# Substitutions in an antibody against a Bacillota helix-turn-helix protein

The starting design was an antibody Fv that sat against helices and adjoining loops of an HTH cro/C1-type domain-containing protein from Bacillota.

Target sequence, possibly one domain of the protein: MTKKVIVKIHELTKEKGISLRELSRLTDIRHAALSELANQKRQNINFKHIEKIAEAFNIEDIRDIIDFDKNNY

Starting Fv: VH: EVQLVESGGGLVQPGGSLRLSCAASGFDITKVSMHWVRQAPGKGLEWVASILLVLDKTYYADSVKGRFTISADTSKNTAYLQMNSLRAEDTAVYYCARTFDLSTDNLAMAYWGQGTLVTVSS VL: DIQMTQSPSSLSASVGDRVTITCRASQSIDDDLAWYQQKPGKAPKLLIYSATSLQSGVPSRFSGSRSGTDFTLTISSLQPEDFATYYCQQDYSTRSTFGEGTKVEIK

Co-folded model of the target and the binder:
């Protein structure tokens, strides 16, 4: 079994009915960086980005932003 | 048809209070960002406050922070600006405006009301 | 806050002239710039959004362009109804800011 990290940003934006562009404005994260994070284009996660996203969505549980893939049987 | 109608302007003494209303029709205010923008006589446009209801976020210009409160009543589809501790420099036409839908990539203020005049004078 | 330096503060031109108005942002704002037209006694009207995109119902003689932090509104052939004041606005930040405006007078 291999644990895989998933990023739930697209789910959050869809749920709230906001664009990734609006999230970029709300978080002051460059749109390209936010897109790369949302699409998992890099193997790094910036702590400050996670904090800014949590603040924008009023999130208390980090698993609403990043989690493990639940398809590990 | 998108419409924004401001009301509640008038003459008030320094230190006084007013509440402005922005009645919206033709769209749901929870799907956009609502703004107050003011224009002093013979001057340019100044952003005052914004509300993003879907995320419970409010933002204020430094010149009004602590004195003005933006709010909304979704059941009436109406935004408000409570203005306290008014000063002569707050004299302006106050416009409400909305953005394009928040789900789009476009954040410009697409629709504006006609404005309401606030005069702060001794 | 992001400062928007708009120039000129006013200009006079004849019908048919090409008119150019500029705004400079004090930092990078990507394409998050809008242009508004305001006629005396009226509310502002959106002309251009996202630096270059023409709002629905706006005549094609209006266009926007960007070079770095410099933004330009162009009216290709000035018409009598274009007498107005024009404002740029950045919507990059939640603390939006406007340029000081450019008054266009028709000779």

Heavy- and light-chain residues carry the prefixes H: and L:, and residues without a prefix belong to the target. Numbering runs sequentially along each chain, not by an antibody scheme. All structures and outcomes here are model predictions, and none was checked by experiment.

CDR-H2 rested on K16, L26 and the stretch from E55 to N58. CDR-H3 formed backbone hydrogen bonds with the target loop at G17 and S19, and packed against I18, R21, E22 and R25. In the light chain, L:D30 and L:D32 formed salt bridges with R21, while L:T94 lay against R25 and L26.

Each mutant was made from the baseline, meaning the best design up to that point, and compared with it.

## H:K57M

H:K57, in CDR-H2, packed on A56 and hydrogen-bonded to N58 and the backbone of E55. Changing it to methionine reduced predicted binding, so the lysine stayed.

H:M57 made no stable contact, and the nearby bond from the H:L55 backbone to N58 disappeared too. Methionine is long and flexible like lysine but has no amino group to donate hydrogen bonds, which probably explains the loss.

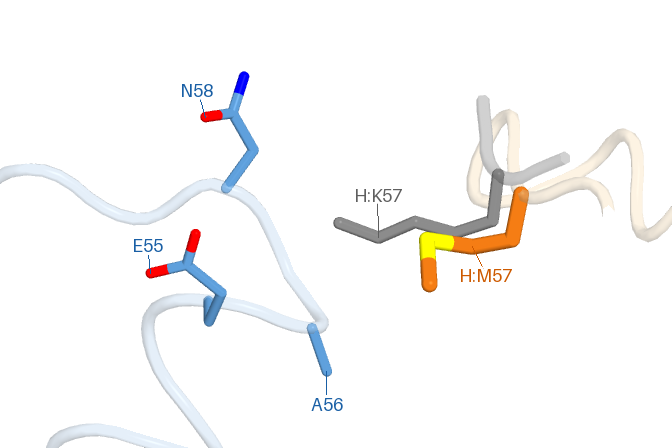
H:K57M beside E55, A56 and N58, with the old side chain in gray, the new one in orange and target residues in blue. In every panel, a dashed line is a polar contact in that particular model; the text counts only contacts that most of the models share.

## H:L52A

The leucine at H:52, also in CDR-H2, packed against L26. With alanine in its place, the mutant was inferior by the score and was set aside.

The model could not place this antibody confidently, leaving no new contacts to read. A methyl group plausibly falls short of L26, giving up a hydrophobic pairing.

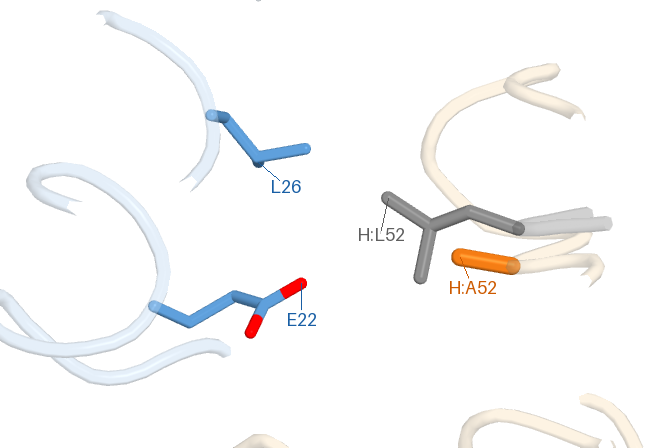
H:L52A, with E22 and L26 of the target.

## H:L52S + L:D32E + L:S93W

These substitutions replaced the leucine on L26, a CDR-L1 aspartate paired with R21, and a CDR-L3 serine that grazed R25. The model rated the mutant far less likely to bind, and the baseline stood.

No reliable pose emerged. Serine, like alanine, removes most of the greasy side chain at H:52. Glutamate keeps the charge at L:32 but lengthens its reach, and tryptophan adds considerable bulk at L:93. Any of the three could have contributed.

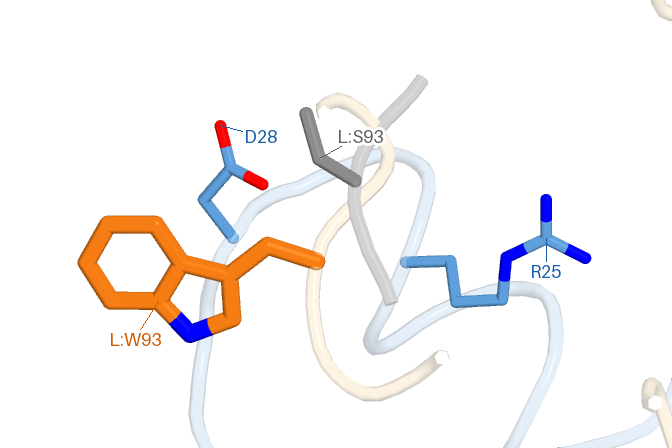
L:S93W, shown with R25 and D28.

## H:D101P + H:L102F + H:T104N

In CDR-H3, H:D101 brushed G17, H:L102 packed on I18 and E22, and the backbones of H:L102 and H:T104 both bonded to S19. Predicted binding fell sharply when all three were replaced, and none of the substitutions was kept.

The arrangement of the complex became uncertain. Backbone hydrogen bonds need a precise loop shape, which a rigid proline or a bulky phenylalanine might disturb, though their effects cannot be separated from the asparagine's.

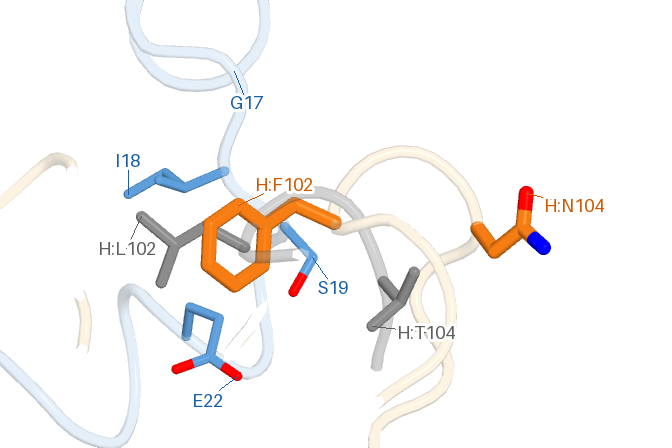
H:L102F + H:T104N near G17, I18, S19 and E22.

## L:D91Q

L:D91, in CDR-L3, made only glancing contact with R25. Glutamine here improved predicted binding, and this mutant became the baseline.

L:Q91 was just as marginal a partner for R25. Meanwhile, R21 lost its salt bridge with L:D30 and its packing with H:D105, so the contacts do not explain the gain. One possibility is that a neutral amide is easier to accommodate here than a carboxylate without a firm partner.

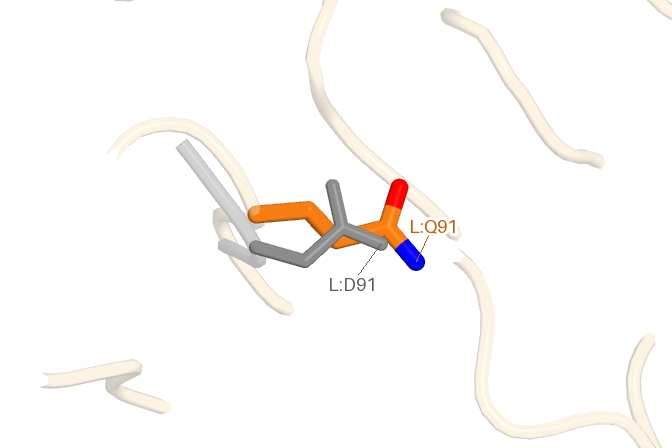
L:D91Q, with no target residue near enough to be drawn.

## H:L55Y + H:Y59D + H:L107Y

H:L55 packed on K16 and F57 and bonded to N58 through its backbone, H:Y59 lay on L26, and H:L107 rested against R21 and E22. By the score, the triple mutant was greatly inferior, leaving the baseline as it was.

The model found no convincing placement. Two leucines had become larger aromatics, and a negative charge now stood where a ring had met L26. Crowding or poorer hydrophobic packing could be responsible, but no single substitution can be blamed.

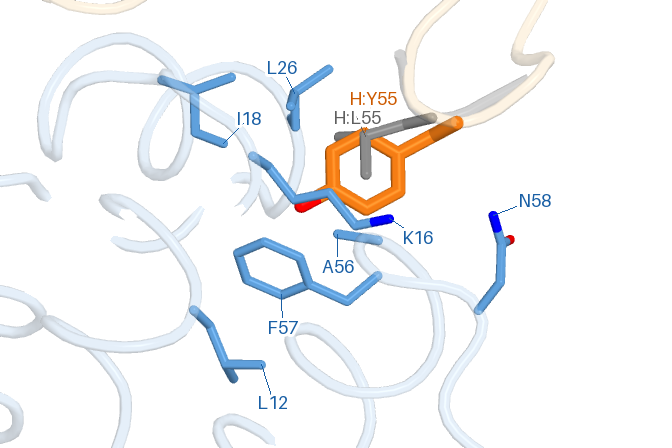
H:L55Y laid onto the earlier design's pose, among L12, K16, I18, L26, A56, F57 and N58.

## H:K57P

Proline replaced the CDR-H2 lysine that contacted E55, A56 and N58. Predicted binding was greatly reduced, and the substitution was dropped.

H:P57 only skimmed L26. H:D105 regained its packing on R21, but the H:L55 bond to N58 was lost, as it had been with methionine. Proline lacks the lysine's donor group and also restricts the backbone, which may account for the larger penalty.

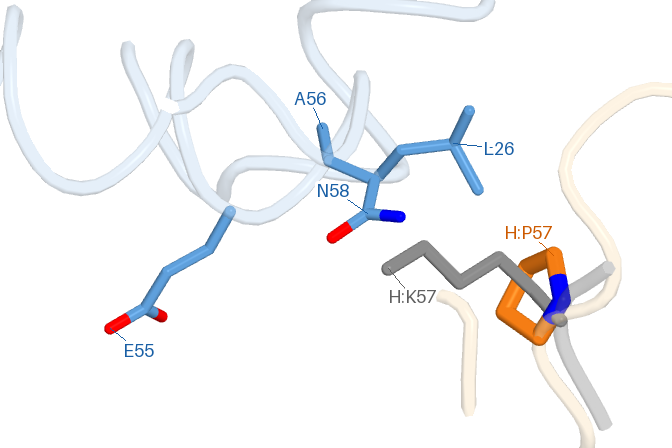
H:K57P with L26, E55, A56 and N58.

## H:N106R

H:N106 sat in CDR-H3 without any lasting contact with the target. The arginine mutant was more likely to bind, by the model, and took over as the baseline, retaining L:D91Q.

H:R106 had no lasting contact either. Its neighbors changed: H:D105 packed on R21 again, and H:L107 left E22. An indirect effect on loop shape or charge is conceivable, but the contacts offer no clear cause.

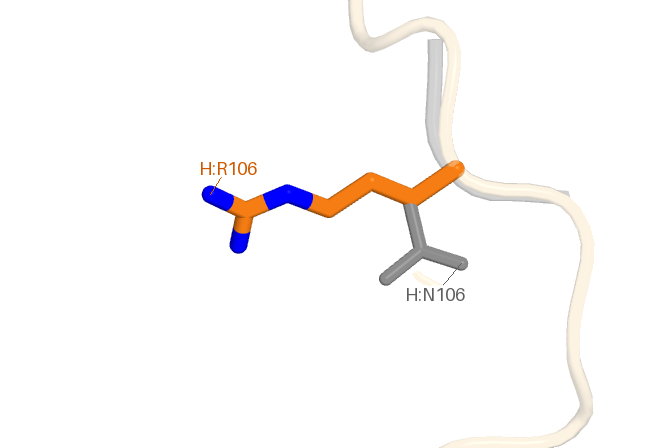
H:N106R, which has no target residue close enough to show.

## L:T94V

L:T94, in CDR-L3, packed against R25 and L26. Valine left predicted binding essentially unchanged, so the baseline kept its threonine.

L:V94 touched the same two residues. Valine has nearly the shape of threonine, with a methyl in place of the hydroxyl, suggesting that shape mattered more here than polarity.

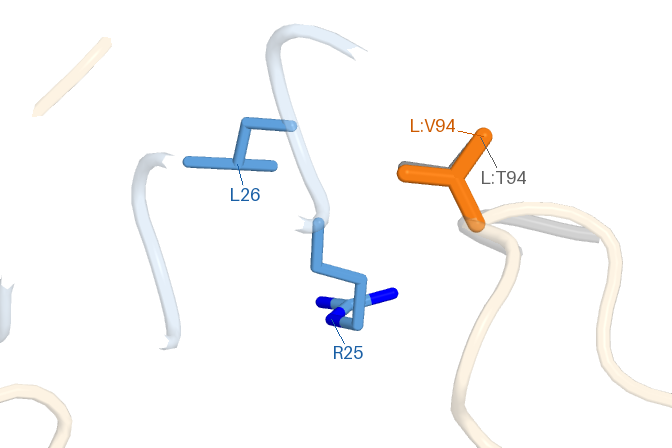
L:T94V against R25 and L26.

## H:L55P + H:K57R + H:L102V

This mutant altered the leucine on K16 and F57, the lysine bonded to E55 and N58, and the CDR-H3 leucine on I18 and E22. It was much less likely to bind, according to the model, and was not carried forward.

Its pose was too uncertain to interpret. Proline could have distorted CDR-H2, arginine presents its charge in a different geometry from lysine, and valine is shorter than leucine. The result does not reveal whether arginine alone would serve at H:57.

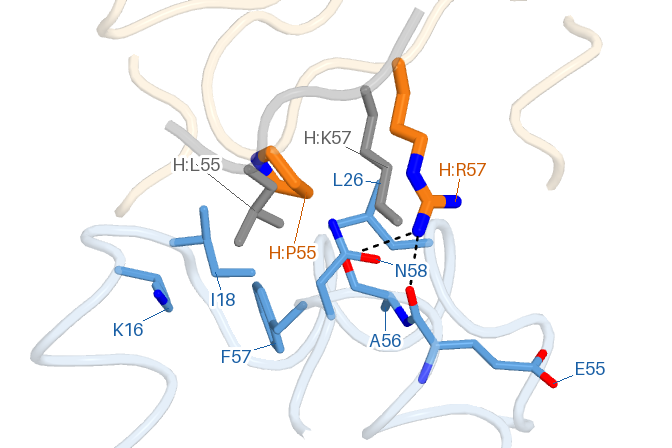
H:L55P + H:K57R, surrounded by K16, I18, L26, E55, A56, F57 and N58.

## H:K57F

Here phenylalanine took the place of the lysine that packed on A56 and bonded to E55 and N58. The mutant proved inferior by the score, and the lysine remained.

H:F57 packed on L26 and A56, but the lysine's hydrogen bonds were gone, as was the one from H:L55 to N58. Methionine, proline and phenylalanine all lost these same bonds, suggesting that this site needs a polar donor more than additional hydrophobic surface.

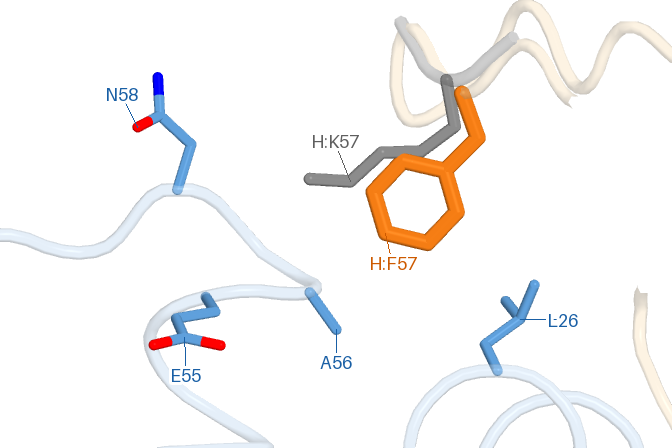
H:K57F alongside L26, E55, A56 and N58.

## H:L102V

H:L102 packed on I18 and E22 and shared a backbone-to-backbone hydrogen bond with S19. On its own, the valine substitution reduced predicted binding and was not kept.

H:V102 preserved all of those contacts, so their identity does not explain the drop. The shorter side chain, branched closer to the backbone, may simply have filled the space less well.

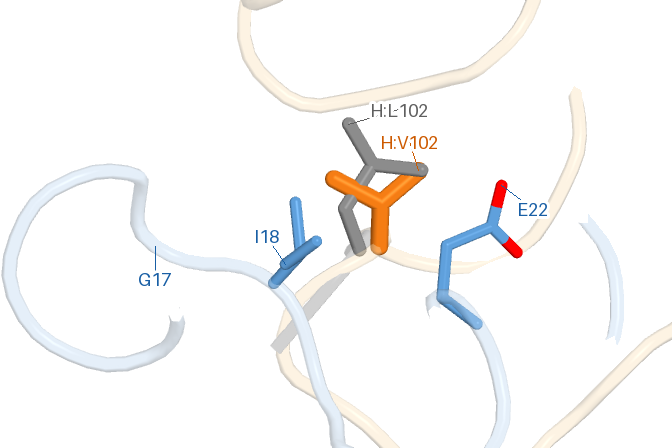
H:L102V next to G17, I18 and E22.

## H:K31R + L:T94V + L:S96P

Neither H:K31 in CDR-H1 nor L:S96 in CDR-L3 touched the target consistently, while L:T94 packed on R25 and L26. The combination was superior by the score, and all three substitutions entered the baseline.

H:R31 packed on G17 and hydrogen-bonded to the backbones of K16 and G17. L:V94 kept the threonine's contacts, and L:P96 stayed clear of the target. R25 gained packing from H:L107 and a hydrogen bond from the L:S93 backbone.

Arginine can offer several donors to backbone carbonyls, making it a plausible contributor, and proline may have stiffened CDR-L3. Valine had been neutral alone, but this mutant could not apportion the gain.

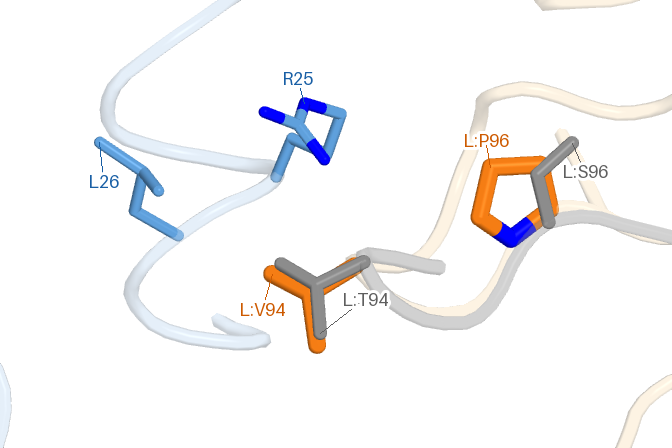
L:T94V + L:S96P, shown with R25 and L26.

## H:R31N

Asparagine replaced the newly introduced arginine that reached K16 and G17. Predicted binding was reduced, so the baseline retained H:R31.

H:N31 held no contact with the target. R25 also lost its interactions with H:L107 and L:S93, while H:L107 returned to E22. Asparagine is probably too short to reach the target backbone. This supports a role for the arginine without excluding one for L:P96.

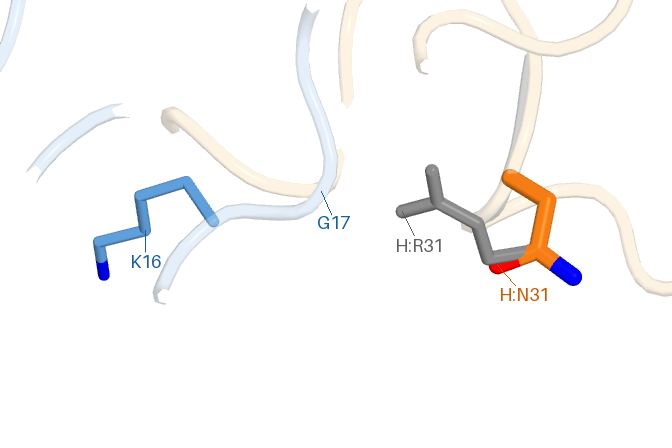
H:R31N beside K16 and G17.

## H:Y59F

In this baseline, H:Y59 of CDR-H2 only grazed L26. Removing its hydroxyl made no real difference to predicted binding, and the tyrosine stayed.

H:F59 packed more definitely on L26, yet that brought no evident benefit. The hydroxyl appeared dispensable, with either ring acceptable.

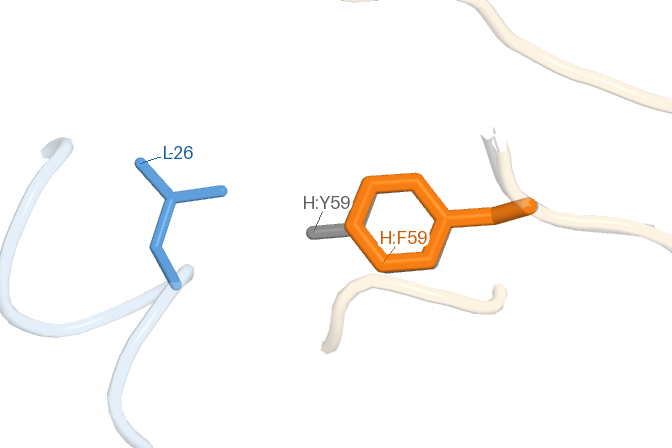
H:Y59F with L26 of the target.

## The resulting design

The best design carried H:K31R + H:N106R + L:D91Q + L:T94V + L:S96P. Its predicted binding was greatly improved over the start, and its interface was modelled with confidence, including both light-chain salt bridges to R21.

Final Fv: VH: EVQLVESGGGLVQPGGSLRLSCAASGFDITRVSMHWVRQAPGKGLEWVASILLVLDKTYYADSVKGRFTISADTSKNTAYLQMNSLRAEDTAVYYCARTFDLSTDRLAMAYWGQGTLVTVSS VL: DIQMTQSPSSLSASVGDRVTITCRASQSIDDDLAWYQQKPGKAPKLLIYSATSLQSGVPSRFSGSRSGTDFTLTISSLQPEDFATYYCQQQYSVRPTFGEGTKVEIK

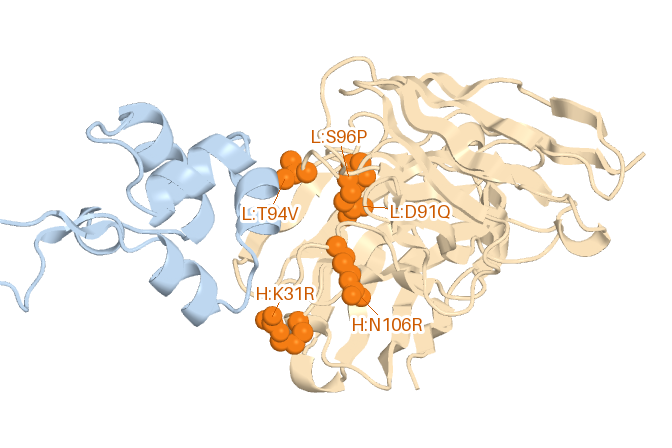
The whole final complex, with the target in pale blue, the binder in pale orange and side chains that differ from the start as orange spheres.

## What this target wants from a binder

The predictions favor long, positively charged hydrogen-bond donors at two sites: arginine at H:31 for the K16 and G17 backbone, and lysine at H:57 for E55 and N58. They also favor leucine at H:52 against L26 and at H:102 against I18 and E22, within a CDR-H3 whose backbone bonds to G17 and S19.

The modelled interface further relied on H:V54 and H:L55 near K16, H:L107 on R21 and R25, and aspartates at L:30 and L:32 facing R21, though none was varied alone. Threonine or valine suited L:94, and either tyrosine or phenylalanine suited H:59. Glutamine at L:91 and arginine at H:106 were favored for reasons the contacts left open.

The predictions argue against shortening H:31, H:52 or H:102, and against nonpolar residues at H:57, especially proline. Every mutant that replaced several established contact residues at once fared much worse, whereas each gain involved positions that had previously made little or no contact.